Q: The target is the cytochrome c1 subunit of ubiquinol--cytochrome c reductase from Acidithiobacillus, and the binder is a nanobody, numbered sequentially along its chain.

Target sequence: MKKYVVWAGMALGLFAGSASGAFADDGPQLLTPHYTYNAKTIISGARLFATNCMACHSIKFMRYEFLTHDLGMSRADVQKQVMLPTGSAFKDNMISAMPTQMAHKWFGLPPPDLSQMVRYKGQDWIYTYLLSFYQDPKRPSGWNNHVFPNVAMPDVLAPYGGIVNEQGKLLRAGDESPQKFKEQVTDIVAFLRFVSDPSVVQRHDDGPWVLGLLAFFTIAAYFLKKEYWKGVK

Starting nanobody: QLQLVESGGGLVQPGGSLRLSCEASGSTYTINNMAWYRQAPGKQRELVAWILWFGMAAYADSVKGRFTISRDNAKNTVYLQMNSLRPEDTAIYYCAARLARIDDFGFHWGKGTPVTVSS

This is the structural model for those sequences.
Amino acid sequence: MKKYVVWAGMALGLFAGSASGAFADDGPQLLTPHYTYNAKTIISGARLFATNCMACHSIKFMRYEFLTHDLGMSRADVQKQVMLPTGSAFKDNMISAMPTQMAHKWFGLPPPDLSQMVRYKGQDWIYTYLLSFYQDPKRPSGWNNHVFPNVAMPDVLAPYGGIVNEQGKLLRAGDESPQKFKEQVTDIVAFLRFVSDPSVVQRHDDGPWVLGLLAFFTIAAYFLKKEYWKGVK
Amino acid sequence: QLQLVESGGGLVQPGGSLRLSCEASGSTYTINNMAWYRQAPGKQRELVAWILWFGMAAYADSVKGRFTISRDNAKNTVYLQMNSLRPEDTAIYYCAARLARIDDFGFHWGKGTPVTVSS
Repeated sequence: MKKYVVWAGMALGLFAGSASGAFADDGPQLLTPHYTYNAKTIISGARLFATNCMACHSIKFMRYEFLTHDLGMSRADVQKQVMLPTGSAFKDNMISAMPTQMAHKWFGLPPPDLSQMVRYKGQDWIYTYLLSFYQDPKRPSGWNNHVFPNVAMPDVLAPYGGIVNEQGKLLRAGDESPQKFKEQVTDIVAFLRFVSDPSVVQRHDDGPWVLGLLAFFTIAAYFLKKEYWKGVK
Repeated sequence: QLQLVESGGGLVQPGGSLRLSCEASGSTYTINNMAWYRQAPGKQRELVAWILWFGMAAYADSVKGRFTISRDNAKNTVYLQMNSLRPEDTAIYYCAARLARIDDFGFHWGKGTPVTVSS
């Protein structure tokens, strides 16, 4: 008991010291997006992703047809609002228009595929990242980010959300209110969540059938057991 | 309310050059993506080039190396410099744009400017 208390005290002291130093030097606190995870929100995010993100980022595990089959978006709306009109087929994967060699020229390396980004970084990181751009003339892109310092990605959402300096001072107002802009970013996060695990929606649709089948076989097994044992004393 | 007016089309010899312009007006929203499309007689409208708000561009394979898209955000104007023109580039060229607005779906279109490449 006494030996345990001494070790616990030393561990707490060391942990407290490290935590204090780390928090004093760390970047901004992550924000949590709040939204209803449903087809409407995800479809809104798909439109915003296609408009603002797909020029540079692929989501190679996602196909345009899944927007129809899993979310109920009409094929006509997918073609008009999400698909690029350059020979993409409805069954194609969602691949960026940017050639790999051009990506190297602009950024030094290709922008990452975003199929698994929610699993890798989490929703909070992506949400906060997209809200944390600021103008930085010293960067080749002219932009920097509090969550991901020295990022090569420009603030592609600046027309919606506006432009701030490093201290948060508004340099140019966005075309959307701050609340509406946060809603747009949330919709993009919801779409990226769907992209990383679309089977959740399908699994819910199949669940009642699977449970019904299991219940049927359980009931059938019970009556078969009852009949089998009927003649046994 | 958003209006797109193309100009700079015309008749040109094979190997020649034209510079198309498209000025967007009539909206208080920022013009987000802008693009050039073309439609030849009897064919479907096809994307030629597009350009993002911050200046990054992409091109159809048939025009890579010959056409250059650019934009001037202060004038809300997009340009298409067309060099080394071929007869198959003959089409009506359309300007397209999207607004930076959450509920703006699809492109807004100009009326088009004809380009003819023939001897």

A: All structures and outcomes here are computed predictions, with no laboratory measurement behind them.

Q: The first design combines T30R, F54G and I102V. In CDR1, T30 rests on target P159 and hydrogen-bonds to target R172 and D175. In CDR2, F54 lies against target P154 and V156. In CDR3, I102 contacts target E176, K180 and Q184. Should this combination be avoided?

A: Yes, predicted binding drops sharply, so the starting nanobody remains the parent sequence. The variant cannot be placed reliably on the target, which leaves no new contacts to interpret. Losing an aromatic ring or crowding a threonine site with arginine could hurt, but no single substitution can be blamed.

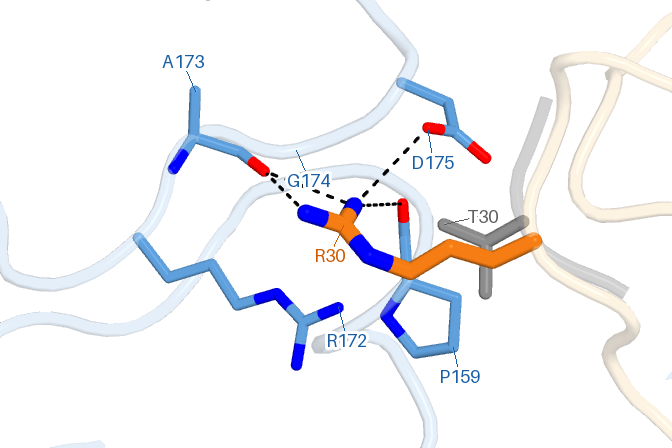
T30R is shown near target P159, R172 and D175, with the old side chain gray, the new one orange and target residues blue. Dashes in these pictures mark polar contacts in a single prediction; the text follows the consensus of the predictions, so the two can differ.

Q: In CDR3, R98 lies against target T51 and hydrogen-bonds to it, R101 grazes target Y160, E176 and Q184, and I102 has a backbone hydrogen bond with target E176. Where does a design with R98K, R101S and I102P stand relative to the parent sequence?

A: About level in predicted binding, and it is not carried forward. K98 only brushes target T51 and Q81, S101 grazes target Y160, and P102 rests on target E176. Binder F105 gains contact with target L48, while binder N32 loses its hydrogen bond to target Y160. The substitutions may each matter little, or their effects may cancel.

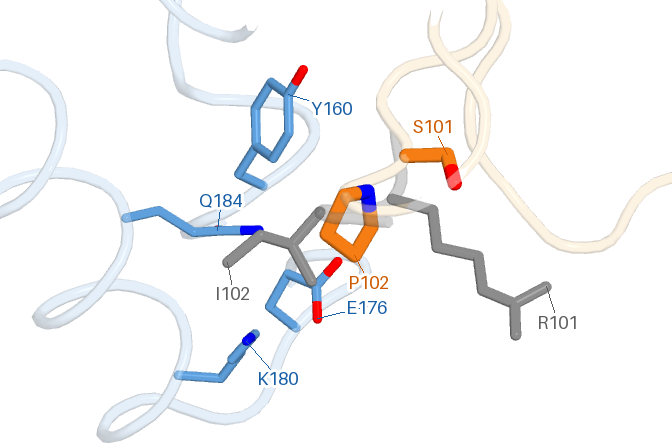
I102P and R101S are shown with target Y160, E176, K180 and Q184.

Q: Predict the consequence for target engagement of R101S alone, replacing the arginine that skims target Y160, E176 and Q184.

A: Engagement is predicted to be stronger, and this becomes the parent sequence. S101 forms a backbone hydrogen bond with Y160 in a target helix. Binder Y37 and W50 gain contacts with target T86 and M98, respectively, and binder A57 gains a backbone hydrogen bond with target W106, although binder N32, R98 and I102 each lose a hydrogen bond. A small side chain may let CDR3 settle better than a long, loosely engaged one. The result also suggests that R98K and I102P together offset this benefit in the previous design.

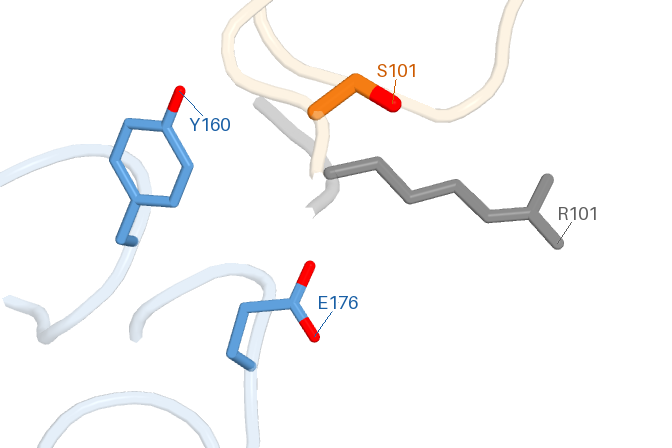
R101S is shown beside target Y160 and E176.

Q: Binder F54 sits against P154 and V156 in a target loop. Should F54L be avoided?

A: Yes, modelled binding falls, so F54 stays. L54 keeps both partners and also reaches target W143, but binder Y37 loses target T86, and binder R98 loses a hydrogen bond to the backbone of target Q81. A flat ring may fit this nonpolar patch better than branched leucine, though the local contacts alone do not explain the drop.

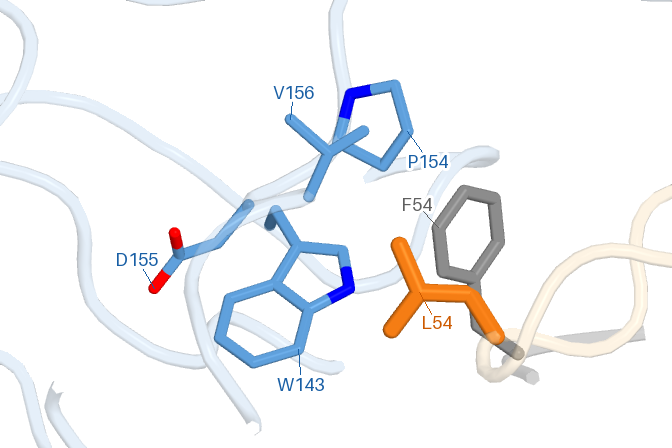
F54L is shown with target W143, P154, D155 and V156.

Q: L99 in CDR3 makes only glancing contact with target T51 and Y160. Where does L99T stand against the parent sequence?

A: Behind it in predicted binding, so L99 is kept. T99 still brushes target T51, and binder W50 loses contact with target A97. Such small changes offer no clear explanation. Leucine might support the shape of CDR3 in a way that polar, beta-branched threonine cannot.

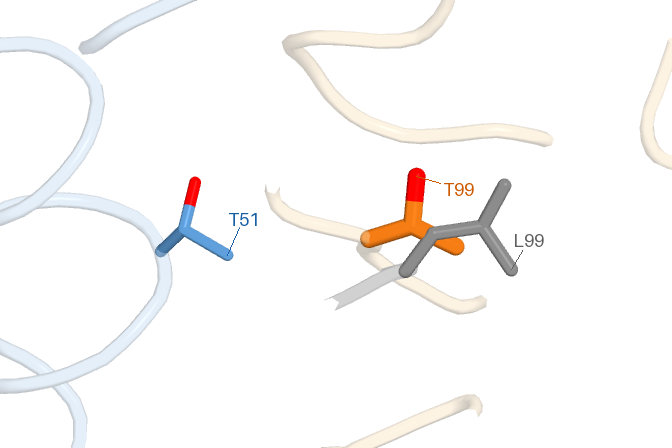
L99T is shown next to target T51.

Q: Y29 in CDR1 skims target D175 and E176. In CDR2, W50 lies against target A97 and M98, and A58 grazes target P99 and M102. What do Y29M, W50L and A58G together do to engagement?

A: They are expected to weaken it greatly, and none is kept. M29 settles against target D175, but L50 only brushes target A55, and G58 has no lasting contact. Binder R98 trades its hydrogen bond to the target Q81 backbone for one to target T51. Leucine may be too small to cover the loop surface under the tryptophan, although W50L is not tested alone.

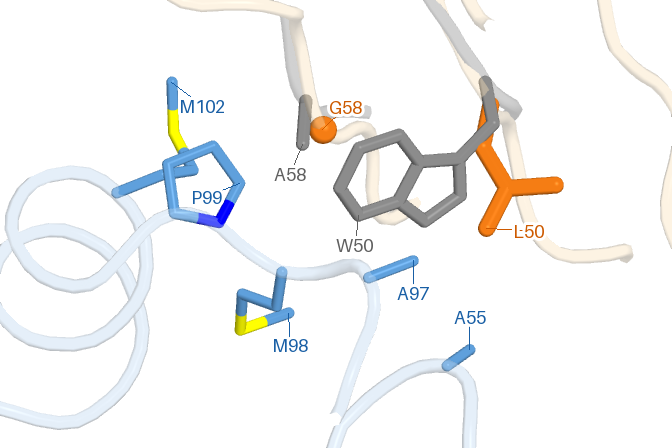
W50L and A58G are shown with target A55, A97, M98, P99 and M102.

Q: M56 in CDR2 nestles against target M98, W106 and F107. Should M56I be avoided?

A: Not necessarily; it is predicted to be about neutral, and the parent sequence stays as it is. I56 keeps target W106 and F107 and exchanges target M98 for P154. This greasy, aromatic patch seems to accept more than one shape of hydrophobic side chain.

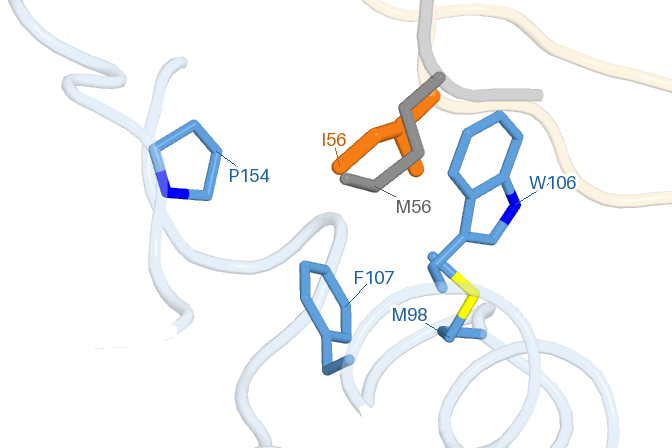
M56I is shown among target M98, W106, F107 and P154.

Q: Binder Y29 lightly contacts target D175 and E176, G55 in CDR2 grazes target W106, and F105 in CDR3 presses against target R47, L48 and Q81. How does a design with Y29G, G55A and F105L compare with the parent sequence?

A: It falls far behind in modelled binding and is dropped. G29 skims target D175, A55 makes no stable contact, and L105 keeps target R47 and Q81 but loses L48. Binder W50, A57 and I102 also lose interactions with target M98, W106 and Q184, respectively. Adding one glycine and removing another could alter both CDR1 and CDR2, but those effects cannot be separated here from the loss of the F105 ring.

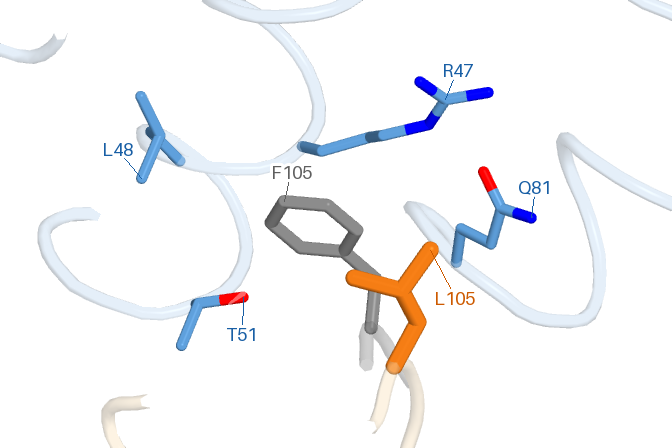
F105L is shown with target R47, L48, T51 and Q81.

Q: In the parent sequence, R98 hydrogen-bonds to the backbones of target A50 and Q81 and lies along target A50 and T51. Predict the consequence of R98L.

A: Much weaker engagement is predicted, so R98 stays. L98 retains contact with target T51 but has neither hydrogen bond, and binder A100 shifts from target P159 to T51. Arginine probably suits this site because its long side chain carries hydrogen-bond donors to backbone carbonyls in two helical stretches. Leucine offers neither that reach nor that polarity.

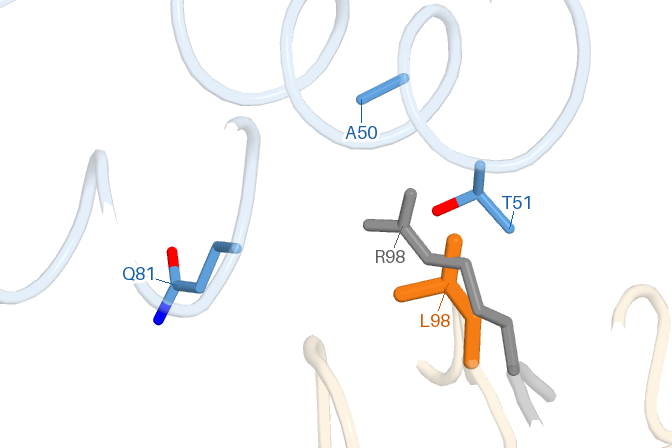
R98L is shown with target A50, T51 and Q81.

Q: Binder I102 now rests on target K180 and Q184, and binder F105 on target R47, L48 and Q81. Should the pair I102T and F105D be avoided?

A: Yes, predicted binding declines, and the parent sequence is retained. T102 hydrogen-bonds to target Q184, D105 forms a salt bridge with target K80, and binder W53 gains a hydrogen bond to the target V156 backbone. However, binder Y37, W50 and A57 lose their interactions with target T86, M98 and W106, respectively. New polar bonds must compete with water and may not repay the lost nonpolar packing.

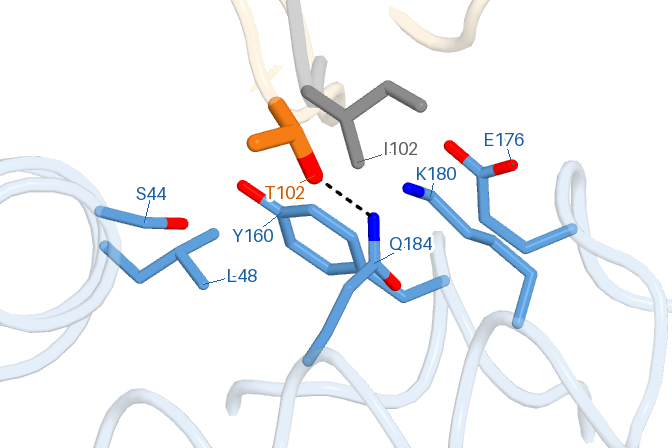
I102T is shown with target residues including Y160, E176, K180 and Q184.

Q: Where does F105L stand by itself, replacing the ring that contacts target R47, L48 and Q81?

A: Behind the parent sequence in computed binding, so F105 remains. L105 holds only target R47. Binder R98 swaps its hydrogen bond to the target A50 backbone for one to target T51, and binder Y37 and A57 again lose target T86 and W106. The ring probably spans these helical segments better than leucine does. The loss is milder than with Y29G and G55A added, suggesting that at least one of those also does harm.

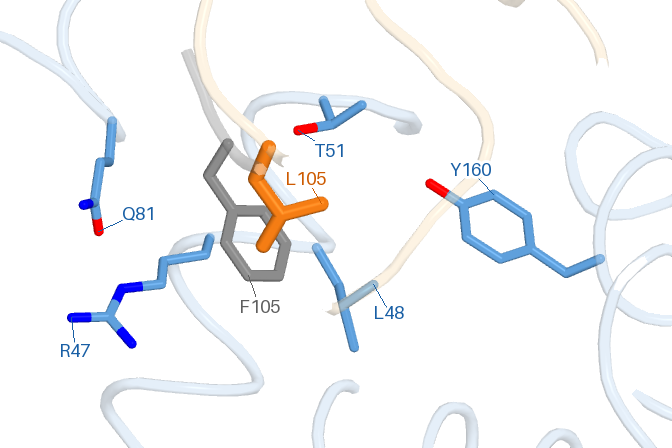
F105L is shown near target R47, L48, T51, Q81 and Y160.

Q: In CDR2, M56 contacts target M98, W106 and F107, and A57 has a backbone hydrogen bond with target W106. What follows for engagement from M56L with A57T?

A: It is predicted to strengthen, and both substitutions enter the parent sequence. L56 touches the same target residues, and T57 keeps the backbone hydrogen bond, so the contacts do not explain the gain. Less flexible leucine may fit the patch more economically, or threonine may steady the local backbone, but neither can be credited alone.

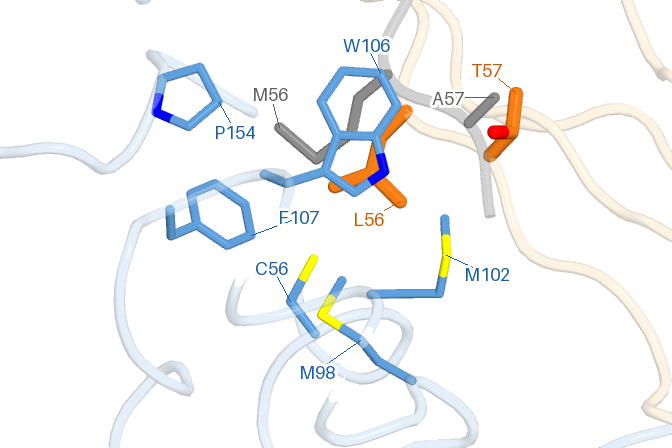
M56L and A57T are shown with target residues including M98, M102, W106 and F107.

Q: Binder R98 still bonds to the backbones of target A50 and Q81, and the binder's own F107, in CDR3, lies on target P85. Should R98I with F107L be avoided?

A: Yes, expected binding drops steeply, and neither is kept. I98 touches target T51 without the hydrogen bonds, while L107 still meets target P85. Binder S101 and I102 lose their interactions with target Y160, and binder W53 loses target V156. The resemblance to R98L points to the missing arginine, though F107L may contribute.

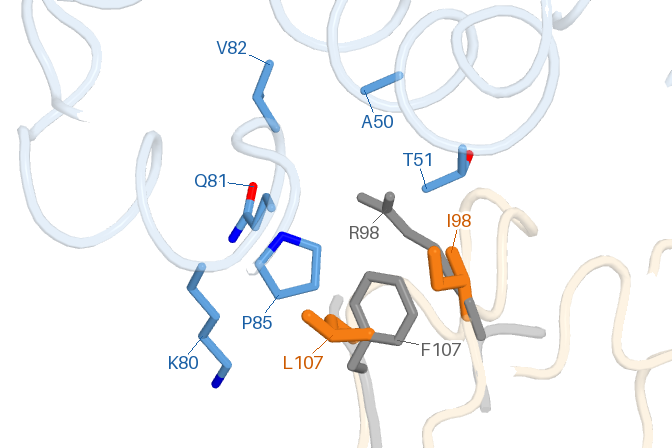
R98I and F107L are shown with target residues including A50, T51, Q81 and P85.

Q: N33 in CDR1 has no persistent target contact. In CDR3, I102 now touches target Y160, E176 and Q184, and G106 grazes target K80 and Q81. Where does a design with N33A, I102P and G106R stand?

A: Ahead in predicted binding, so it becomes the parent sequence. A33 also lacks a lasting contact, P102 rests on target E176, and R106 lies against target K80. Binder Y29 gains contact with target D175 as binder T30 loses its hydrogen bonds to that residue. Proline may stiffen CDR3, and arginine may add contact surface despite sharing lysine's positive charge, but their contributions cannot be separated from that of N33A.

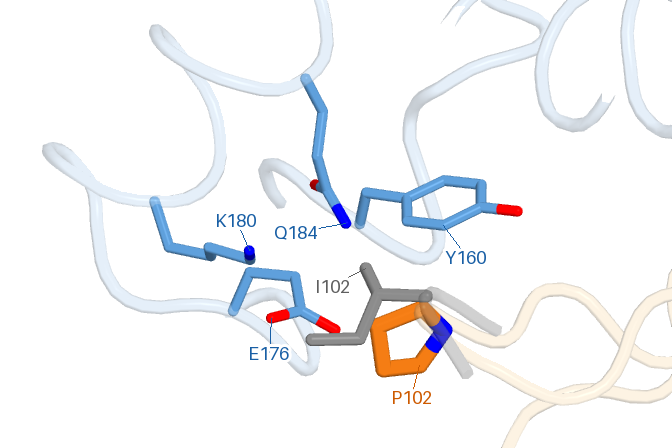
I102P is shown with target Y160, E176, K180 and Q184.

Q: Which design is best overall?

A: The one carrying N33A, M56L, A57T, R101S, I102P and G106R. It is predicted to bind far better than the starting nanobody, and its interface is modelled with confidence.

Its sequence is: QLQLVESGGGLVQPGGSLRLSCEASGSTYTINAMAWYRQAPGKQRELVAWILWFGLTAYADSVKGRFTISRDNAKNTVYLQMNSLRPEDTAIYYCAARLASPDDFRFHWGKGTPVTVSS

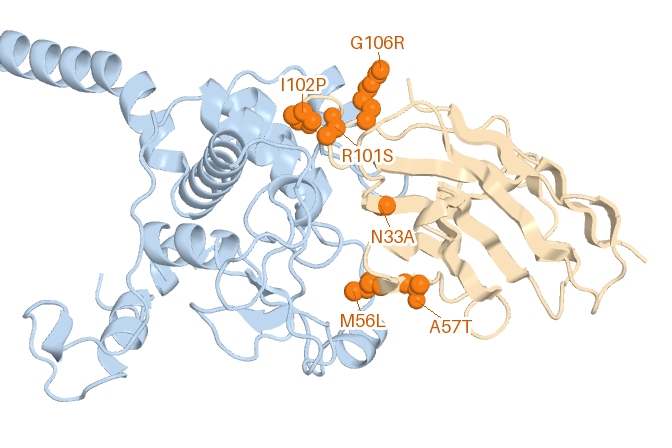
The whole final complex is shown with the target pale blue, the binder pale orange and the side chains that differ from the start as orange spheres.

Q: What does this target want from a binder?

A: The predictions most clearly favor arginine at binder position 98, reaching the backbones of target A50 and Q81, and aromatic rings at two sites: F54 on target P154 and V156, and F105 on target R47, L48 and Q81. They also prefer small serine at 101, beside target Y160, and leucine over threonine at 99.

Target M98, W106 and F107 suit a medium-sized hydrophobic side chain at binder position 56, with L56 plus T57 faring best. Support for keeping binder W50 over target A55, A97 and M98, and for binder A33, P102 and R106, comes only from combined substitutions.

The predictions disfavor branched hydrophobic residues at binder position 98, shrinking the rings at 54 or 105 to leucine, and making 102 and 105 polar together, even when that adds a hydrogen bond and a salt bridge.